# Reading a minibinder interface, swap by swap

The target is a DUF1492 domain-containing protein from Clostridium.

Target sequence: MDYVKEAENYLRSYNDLTSSVDNLKREISEINAELACIKNTDYSGMPHGSGSRLPDDILVNKLYRKQKAIEELKKTSRAINRIDYVLKKLSEGEGNEKHEKVLRLFYIEGARGQALEEALECSERHCYRLKGIAIRRLAVQLFGIKGLGE

Starting binder: GLSEATVREAKRMVRAYRKRNGSLEQGEELIEEIARNPEASLEDLEDLIWMLEDIISVNNLEDDENAQDALEELKELLRERERAAQ

Here is the predicted structure of the unmutated complex.
């Protein structure tokens, strides 16, 4: 198992997770608009005391779908927050100050070349060296002593 | 050292990357130094390997046999020099 490769894949998932958050927020907004349409419907003329009178199953279904989307949004946001937390921890300690930034630039933003050198304020060779050190440290943080092997 | 095929392929990859990104100005010189100098530092070899791995990923060359063969030859050279150092 190449745990450095797994750590790279972990970071590459960040953009998919943020896209998923955006999609879930859009879904919740659409459900809220549908619910607003139901609340604006006039039911004042409905008879009392007999069978089904309102589309309660429609309302319950929309509320259920909204609750599921909110739960998924929370789970996805927690995954993003965990990545953010792990990256922030990498830059703790003397000599480690640029480790979060180098990994974000390489794996999340996709910065290369001059943009990379300007953002990190160091030569491109040094940027690649920082990346190599930082990704190995991330692999250990994610996988424990397995991240040191092979 | 490095075979002529590996030197050519490494240079090809660096040139393609430079064309797209305007950087790695030292990449060809680093390849030539490693090829000509059996005492090129372990750090130089590691730096080149990391650069080529990134180029392979960015340019979707994971299935390119020439790119992978060049990368593997460099990794084997690194292993040999690591054994020789200690």
């Amino acid at each position: 198992m190449d745990y450095v490769k797994e750590a790279e894949n972990y970071l590459r998932s960040y953009n998919d997770l943020t896209s998923s958050v955006d999609n879930l927020k859009r879904e919740i907004s659409e459900i809220n608009a549908e619910l607003a349409c139901i609340k604006n419907t006039d039911y004042s003329g409905m008879p009392h005391g007999s069978g089904s009178r309102l589309p309660d199953d429609i309302l319950v279904n929309k509320l259920y779908r909204k609750q599921k989307a909110i739960e998924e949004l929370k789970k996805t946001s927690r995954a993003i927050n965990r990545i953010d937390y792990v990256l922030k921890k990498l830059s703790e300690g003397e000599g480690n100050e640029k480790h979060e930034k180098v990994l974000r630039l390489f794996y999340i933003e996709g910065a290369r070349g001059q943009a990379l050198e300007e953002a990190l304020e160091c030569s491109e060779r040094h940027c690649y060296r920082l990346k190599g050190i930082a990704i190995r440290r991330l692999a250990v943080q994610l996988f424990g002593i397995k991240g040191l092997g092979e | 050292g490095l075979s002529e095929a590996t030197v050519r392929e490494a240079k090809r990859m660096v040139r393609a990357y430079r064309k797209r990104n305007g950087s790695l100005e030292q990449g060809e010189e680093l390849i030539e130094e490693i090829a000509r100098n059996p005492e090129a530092s372990l750090e130089d070899l590691e730096d080149l390997i990391w650069m080529l791995e990134d180029i392979i990923s960015v340019n979707n060359l994971e299935d390119d046999e020439n790119a992978q063969d060049a990368l593997e030859e460099l990794k084997e050279l690194l292993r040999e020099r690591e054994r020789a150092a200690q």

All structures and binding effects here are computed, not measured, and could be mistaken.

## S23E and D54E

The binder's loop residue Ser23 touches target Gly113 and hydrogen-bonds to Glu124. Its Asp54, in helix 3, forms salt bridges with target Arg112 and Lys131, hydrogen-bonds to Tyr128 and rests against Phe106. Do S23E and D54E leave binding better or worse than in the current lead, the starting design?

Result: Far worse, by prediction, with no reliable placement on the target. Glu23 may repel target Glu124, and Glu54 may be too long for its site; either could be responsible.

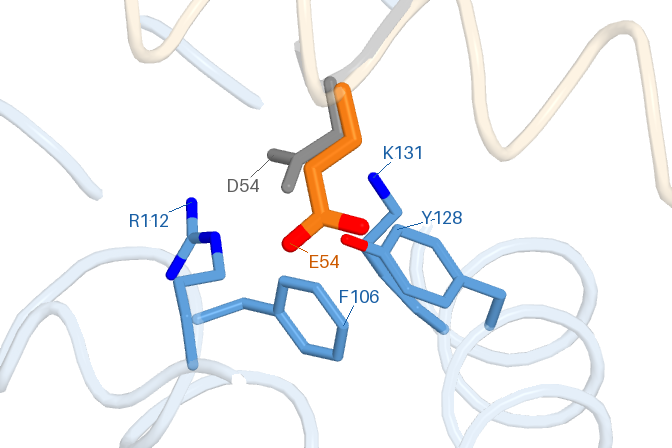
D54E is overlaid on the earlier pose near target Phe106, Arg112, Tyr128 and Lys131, with the old side chain gray, the new orange and target residues blue. Dashes in these pictures mark polar contacts in a single prediction; the discussion ignores those that don't recur across predictions.

## M51D and V58A

In binder helix 3, Met51 lies against target Arg125 and Tyr128, while Val58 grazes Arg112. How do M51D and V58A affect binding strength?

Result: Predicted strength drops sharply, and the model cannot settle on a pose. Losing methionine's nonpolar surface is a plausible cause, though the swaps are not separated.

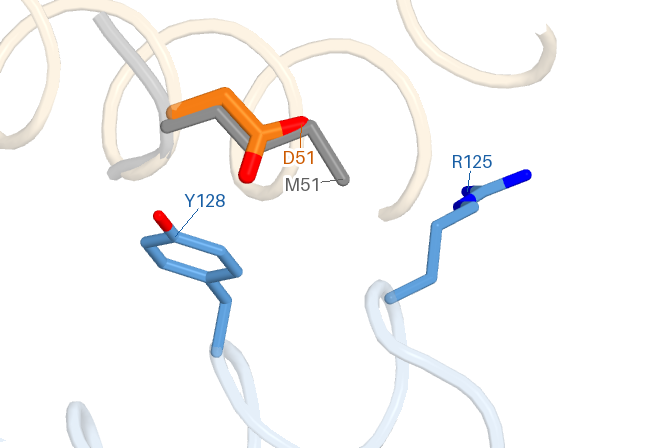
M51D is overlaid on the earlier pose beside target Arg125 and Tyr128.

## Y17T and S23Y

Tyr17, in binder helix 1, leans on target Arg112 and hydrogen-bonds to Glu124, as Ser23 does, and to Tyr128. Do Y17T and S23Y make the binder less effective?

Result: Yes, much less in the model, which finds no convincing complex. Threonine probably cannot match the ring's reach, and tyrosine may crowd the loop.

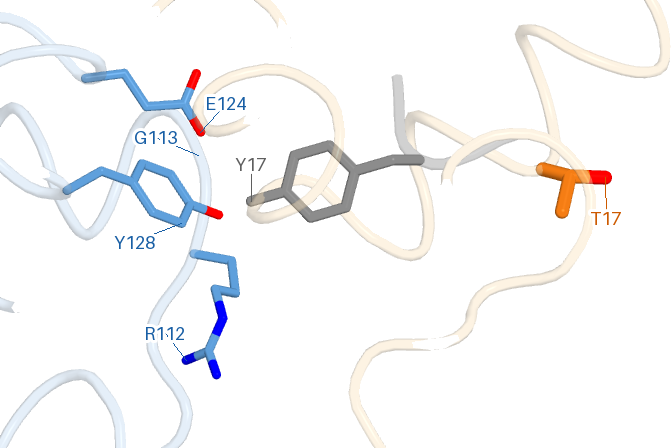
Y17T is overlaid on the earlier pose near target Arg112, Gly113, Glu124 and Tyr128.

## S23D

This variant changes only binder Ser23, the hydrogen-bond partner of target Glu124. Is binding better or worse with S23D?

Result: Predicted binding is worse. Asp23 only brushes target Gly113 and Glu124, and binder Tyr17 loses its bond to Tyr128. Replacing a hydrogen-bond donor with a negative charge likely suits the neighboring glutamate poorly.

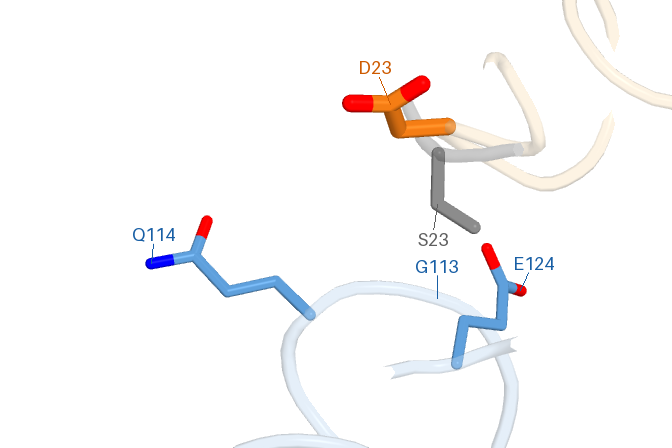
S23D is shown with target Gly113, Gln114 and Glu124.

## L24A, M51L and D54A

Binder loop residue Leu24 meets target Glu124 through packing and a backbone hydrogen bond. Met51 covers target Arg125 and Tyr128, and Asp54 pairs with Arg112 and Lys131. What is the impact of L24A, M51L and D54A?

Result: Computed binding weakens greatly, leaving no dependable pose. Alanine cannot keep Asp54's salt bridges, but the altered packing could matter too.

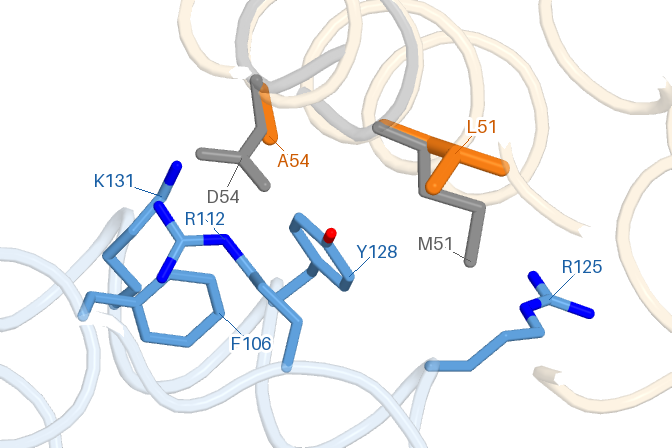
D54A and M51L are overlaid on the earlier pose near target Phe106, Arg112, Arg125, Tyr128 and Lys131.

## D47Q and W50V

In binder helix 3, Asp47 forms salt bridges with target Arg125 and Arg129, and Trp50 spreads over Gly132, Ile135 and Arg136. Do D47Q and W50V render the binder less effective?

Result: Yes, far less by prediction, and its position becomes uncertain. Losing the charge, the broad ring or both could explain this.

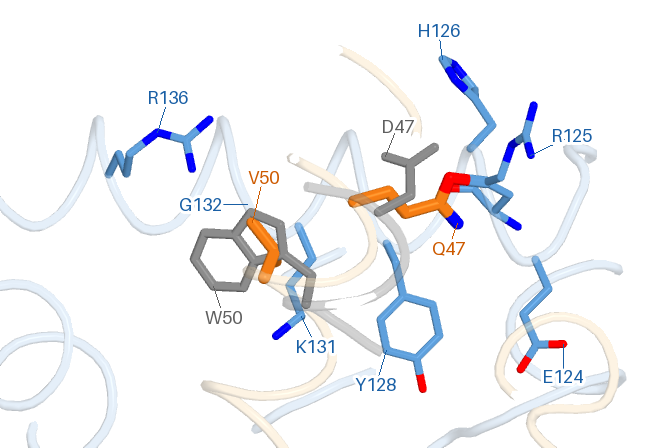
W50V and D47Q are shown near target Arg125, Tyr128, Gly132 and Arg136.

## L30Q

Leu30, in binder helix 2, rests against target Arg125. Does L30Q leave binding better or worse?

Result: Far worse in the model, with no trustworthy pose. Arginine's stem offers a nonpolar surface that probably suits leucine better than glutamine; leucine may also brace the binder's helices.

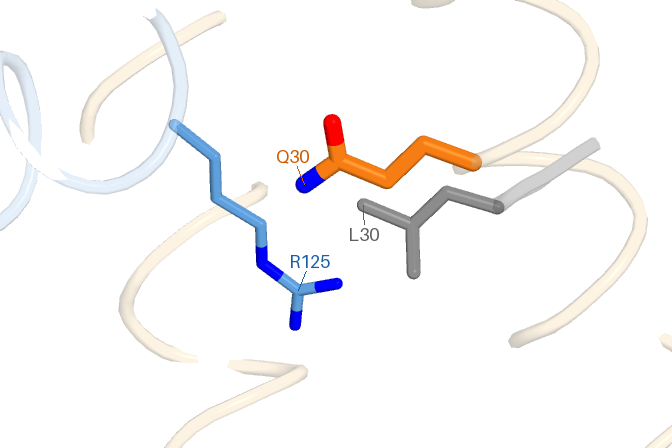
L30Q is shown beside target Arg125.

## M51K

Binder Met51 sits against target Arg125 and Tyr128. What does M51K do to binding strength?

Result: Predicted strength falls steeply, and no clear pose emerges. Lysine has similar length but brings positive charge near an arginine. Taken with the Asp51 variant, this suggests the site prefers an uncharged side chain.

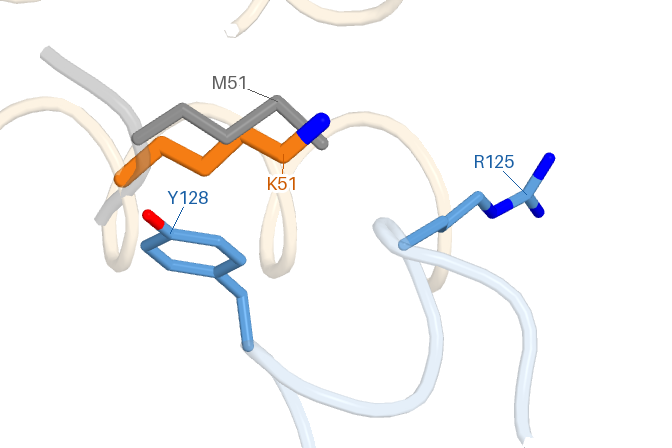
M51K is shown with target Arg125 and Tyr128.

## L24Y, D47Q and V58E

Binder Leu24 contacts target Glu124, Asp47 pairs with Arg125 and Arg129, and Val58 skims Arg112. Is the binder less effective with L24Y, D47Q and V58E?

Result: Yes, much less by prediction, without a credible complex. D47Q again removes a charge facing arginines, but again shares suspicion with other swaps.

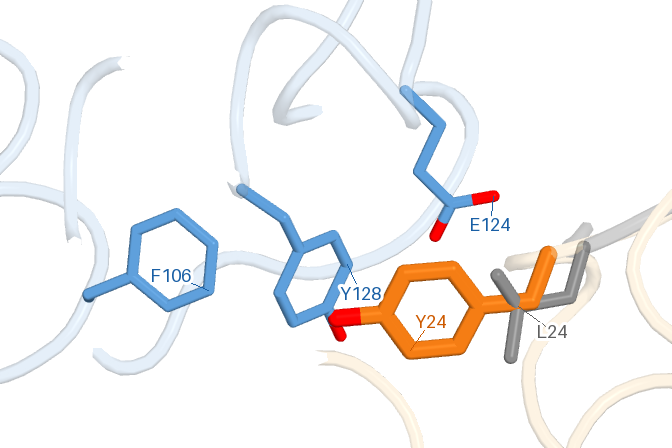
L24Y is overlaid on the earlier pose near target Phe106, Glu124 and Tyr128.

## Q26A

Gln26, in binder helix 2, makes only glancing contact with target Arg125. Is binding better or worse with Q26A?

Result: Predicted binding is better, and this variant becomes the current lead. Ala26 has no persistent target contact, and binder Tyr17 stops packing against Arg112, so contacts do not explain the gain. Alanine may stabilize the helix.

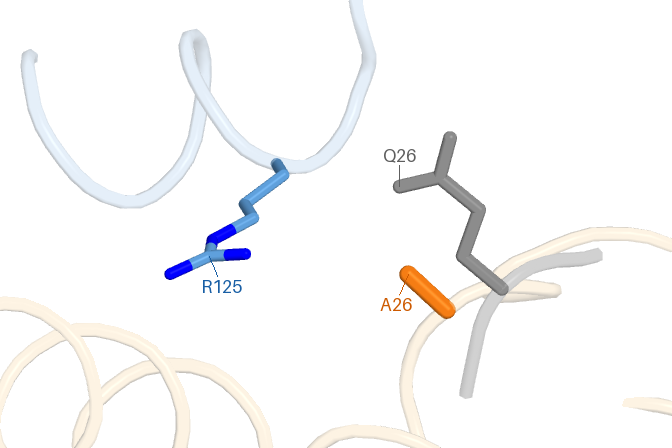
Q26A is shown near target Arg125.

## D47W

Binder Asp47 still holds target Arg125 and Arg129 through salt bridges. How does D47W affect binding strength?

Result: Computed strength decreases greatly, and the pose is unresolved. Tryptophan adds bulk and removes the charge. Since glutamine is also neutral, a need for an acid fits every variant here.

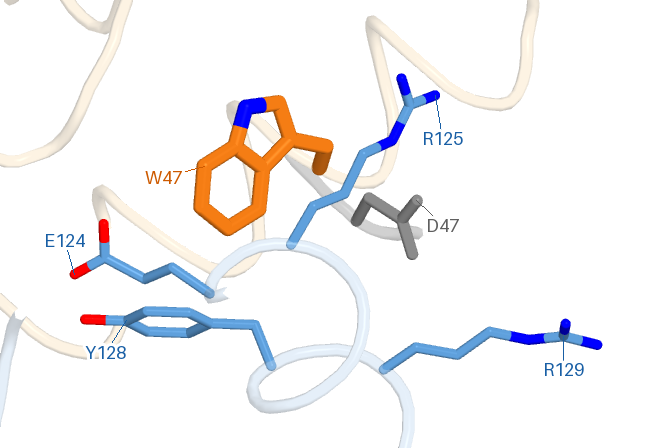
D47W is shown with target Glu124, Arg125, Tyr128 and Arg129.

## V14F and N21F

Val14 and Asn21, in binder helix 1, make no lasting target contact. Do V14F and N21F make the binder less effective?

Result: No, more effective by prediction, and both join the current lead. Phe21 settles against target Arg112, while Phe14 stays off the target. Binder Tyr17 regains contact with Arg112 and bonds to Glu124, and Ala26 touches Arg125, although Leu24 loses its backbone bond and Trp50 a contact with target Tyr128. Aromatic rings pair well with arginine, making Phe21 a plausible but unproven cause.

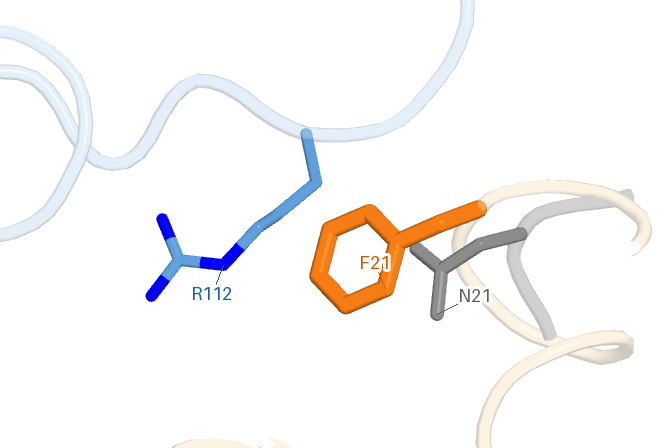
N21F is shown beside target Arg112.

## E4M, L45I and S57R

Binder Glu4, in helix 1, and Leu45, in helix 3, have no regular target partners. Ser57, also in helix 3, hydrogen-bonds to target Arg12. Do E4M, L45I and S57R leave binding better or worse?

Result: Worse, the model predicts. Met4 and Ile45 remain off the target, while Arg57 presses against Arg12 and approaches Arg112. Repulsion may outweigh gains elsewhere, including a salt bridge from binder Glu46 to target Arg136.

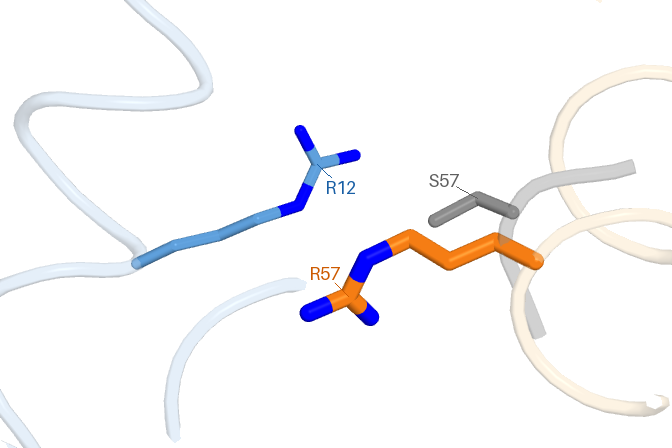
S57R is shown beside target Arg12.

## L24I

In the current lead, binder Leu24 lies against target Glu124 and Tyr128. What is the impact of L24I?

Result: Predicted binding strength decreases. Ile24 merely grazes Glu124, although binder Tyr17 gains a bond to target Tyr128. Isoleucine branches nearer the backbone, so shape probably matters here as well as hydrophobicity.

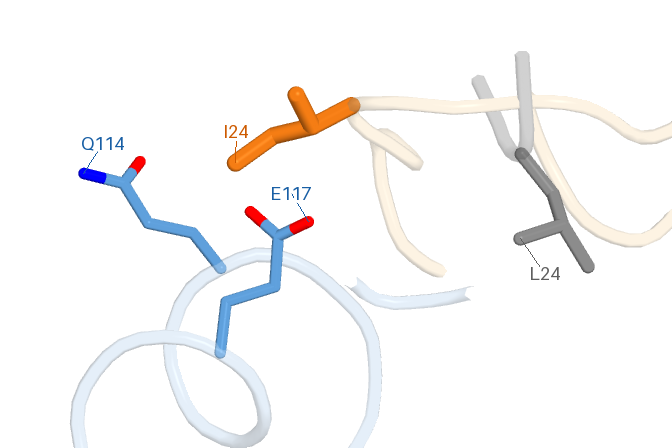
L24I is shown near target Gln114 and Glu117, with the old binder overlaid on the new pose.

## Y17F and S57R

Binder Tyr17 touches target Arg112 and hydrogen-bonds to Glu124, while Ser57 bonds to Arg12. Is the binder less effective with Y17F and S57R?

Result: Yes, less effective by prediction. Phe17 only skims target Arg112 and Tyr128, and Arg57 again meets the like-charged Arg12. Either the missing hydroxyl or repulsion could contribute.

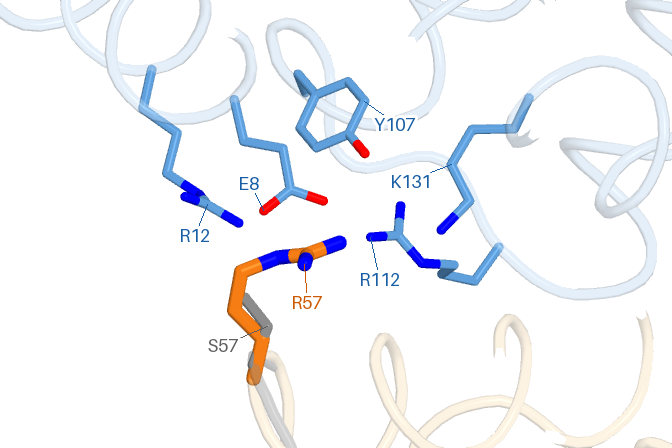
S57R is shown with target Glu8, Arg12, Tyr107, Arg112 and Lys131.

## S23G and S57R

Binder Ser23 now only brushes target Glu124, and Ser57 retains its bond to Arg12. Is binding better or worse with S23G and S57R?

Result: Modelled binding is worse, despite new hydrogen bonds from binder Tyr17 to target Tyr128 and from Leu24's backbone to Glu124. Gly23 lightly touches Gly113 and Glu124. Arg57, once more against target Arg12, is the recurring suspect, though never tested alone.

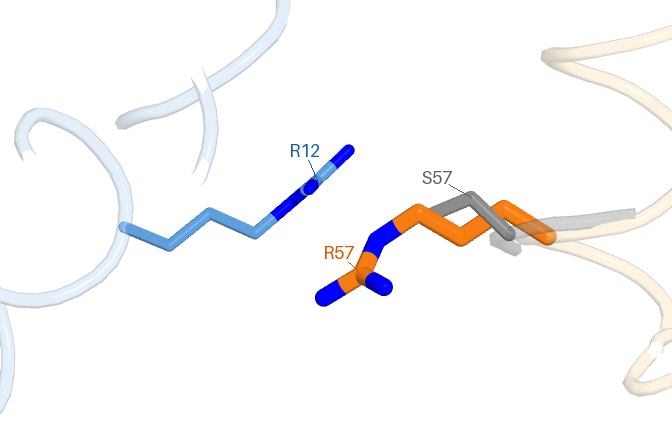
S57R is shown next to target Arg12.

## S23F

Binder Ser23 sits in the loop, just touching target Glu124. How does S23F affect binding strength?

Result: Predicted strength decreases. Phe23 makes only faint contact with target Gly113 and Glu124. The ring finds little to cover, suggesting that this position favors small residues.

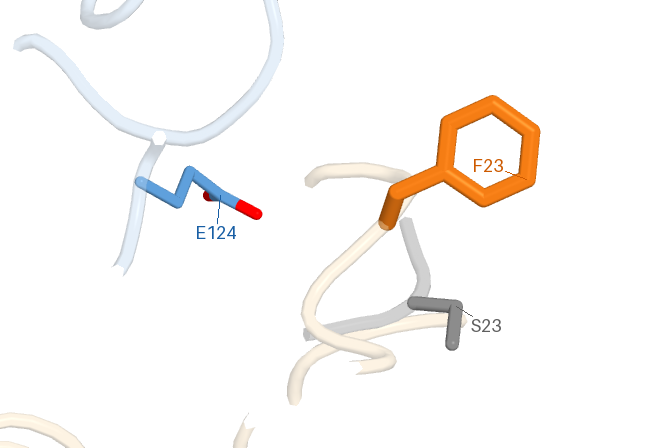
S23F is shown near target Glu124.

## Y17F, S23G and L42V

Binder Tyr17 contacts target Arg112 and bonds to Glu124, Ser23 grazes Glu124, and Leu42, in helix 3, has no stable target contact. Do Y17F, S23G and L42V render the binder less effective?

Result: No, more effective by prediction, and all are kept. Phe17 stays against Arg112, Gly23 skims Glu124, and Val42 remains off the target. Binder Leu24 recovers its backbone bond to Glu124, while Ala26 loses contact with target Arg125 and Glu43 its salt bridge to Arg129. Glycine may let the loop adjust, but no swap can take sole credit. Y17F and S23G each lost ground earlier alongside S57R, which strengthens the case against that arginine.

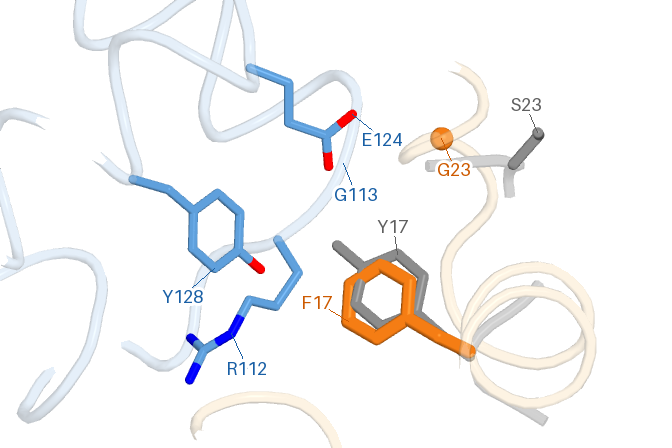
Y17F and S23G are shown with target Arg112, Gly113, Glu124 and Tyr128.

## What this target wants

The best design carries V14F, Y17F, N21F, S23G, Q26A and L42V. Its interface is confidently modelled, and its predicted binding is far better than the starting design's.

Final binder: GLSEATVREAKRMFRAFRKRFGGLEAGEELIEEIARNPEASVEDLEDLIWMLEDIISVNNLEDDENAQDALEELKELLRERERAAQ

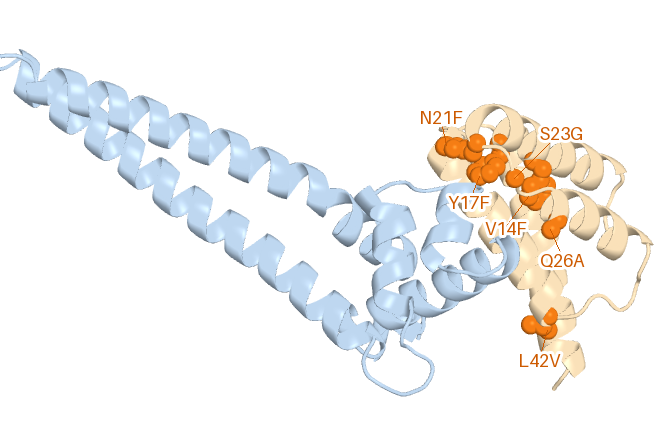
The final complex shows the target in pale blue, the binder in pale orange and the changed side chains as orange spheres.

The predictions favor acids on binder helix 3 facing the target's arginines: Asp44 and Asp47 at Arg125, Glu46 and Asp47 at Arg129, and Asp54 at Arg112. Asp54 also hydrogen-bonds to target Tyr128.

Around these, they favor nonpolar packing. Binder Phe17 and Phe21 cover target Arg112, Leu30 and Met51 meet Arg125, and Trp50 spans Arg129, Gly132 and Arg136. In the binder's loop, a small residue at 23 and leucine at 24 suit the surface around target Glu124 and Tyr128.

The models argue against losing the binder's acid at 47, or placing glutamine at 30, charge at 51, bulk or an acid at 23, or isoleucine at 24. Facing target Arg12, they favor a small hydrogen-bonding serine at 57 over another arginine.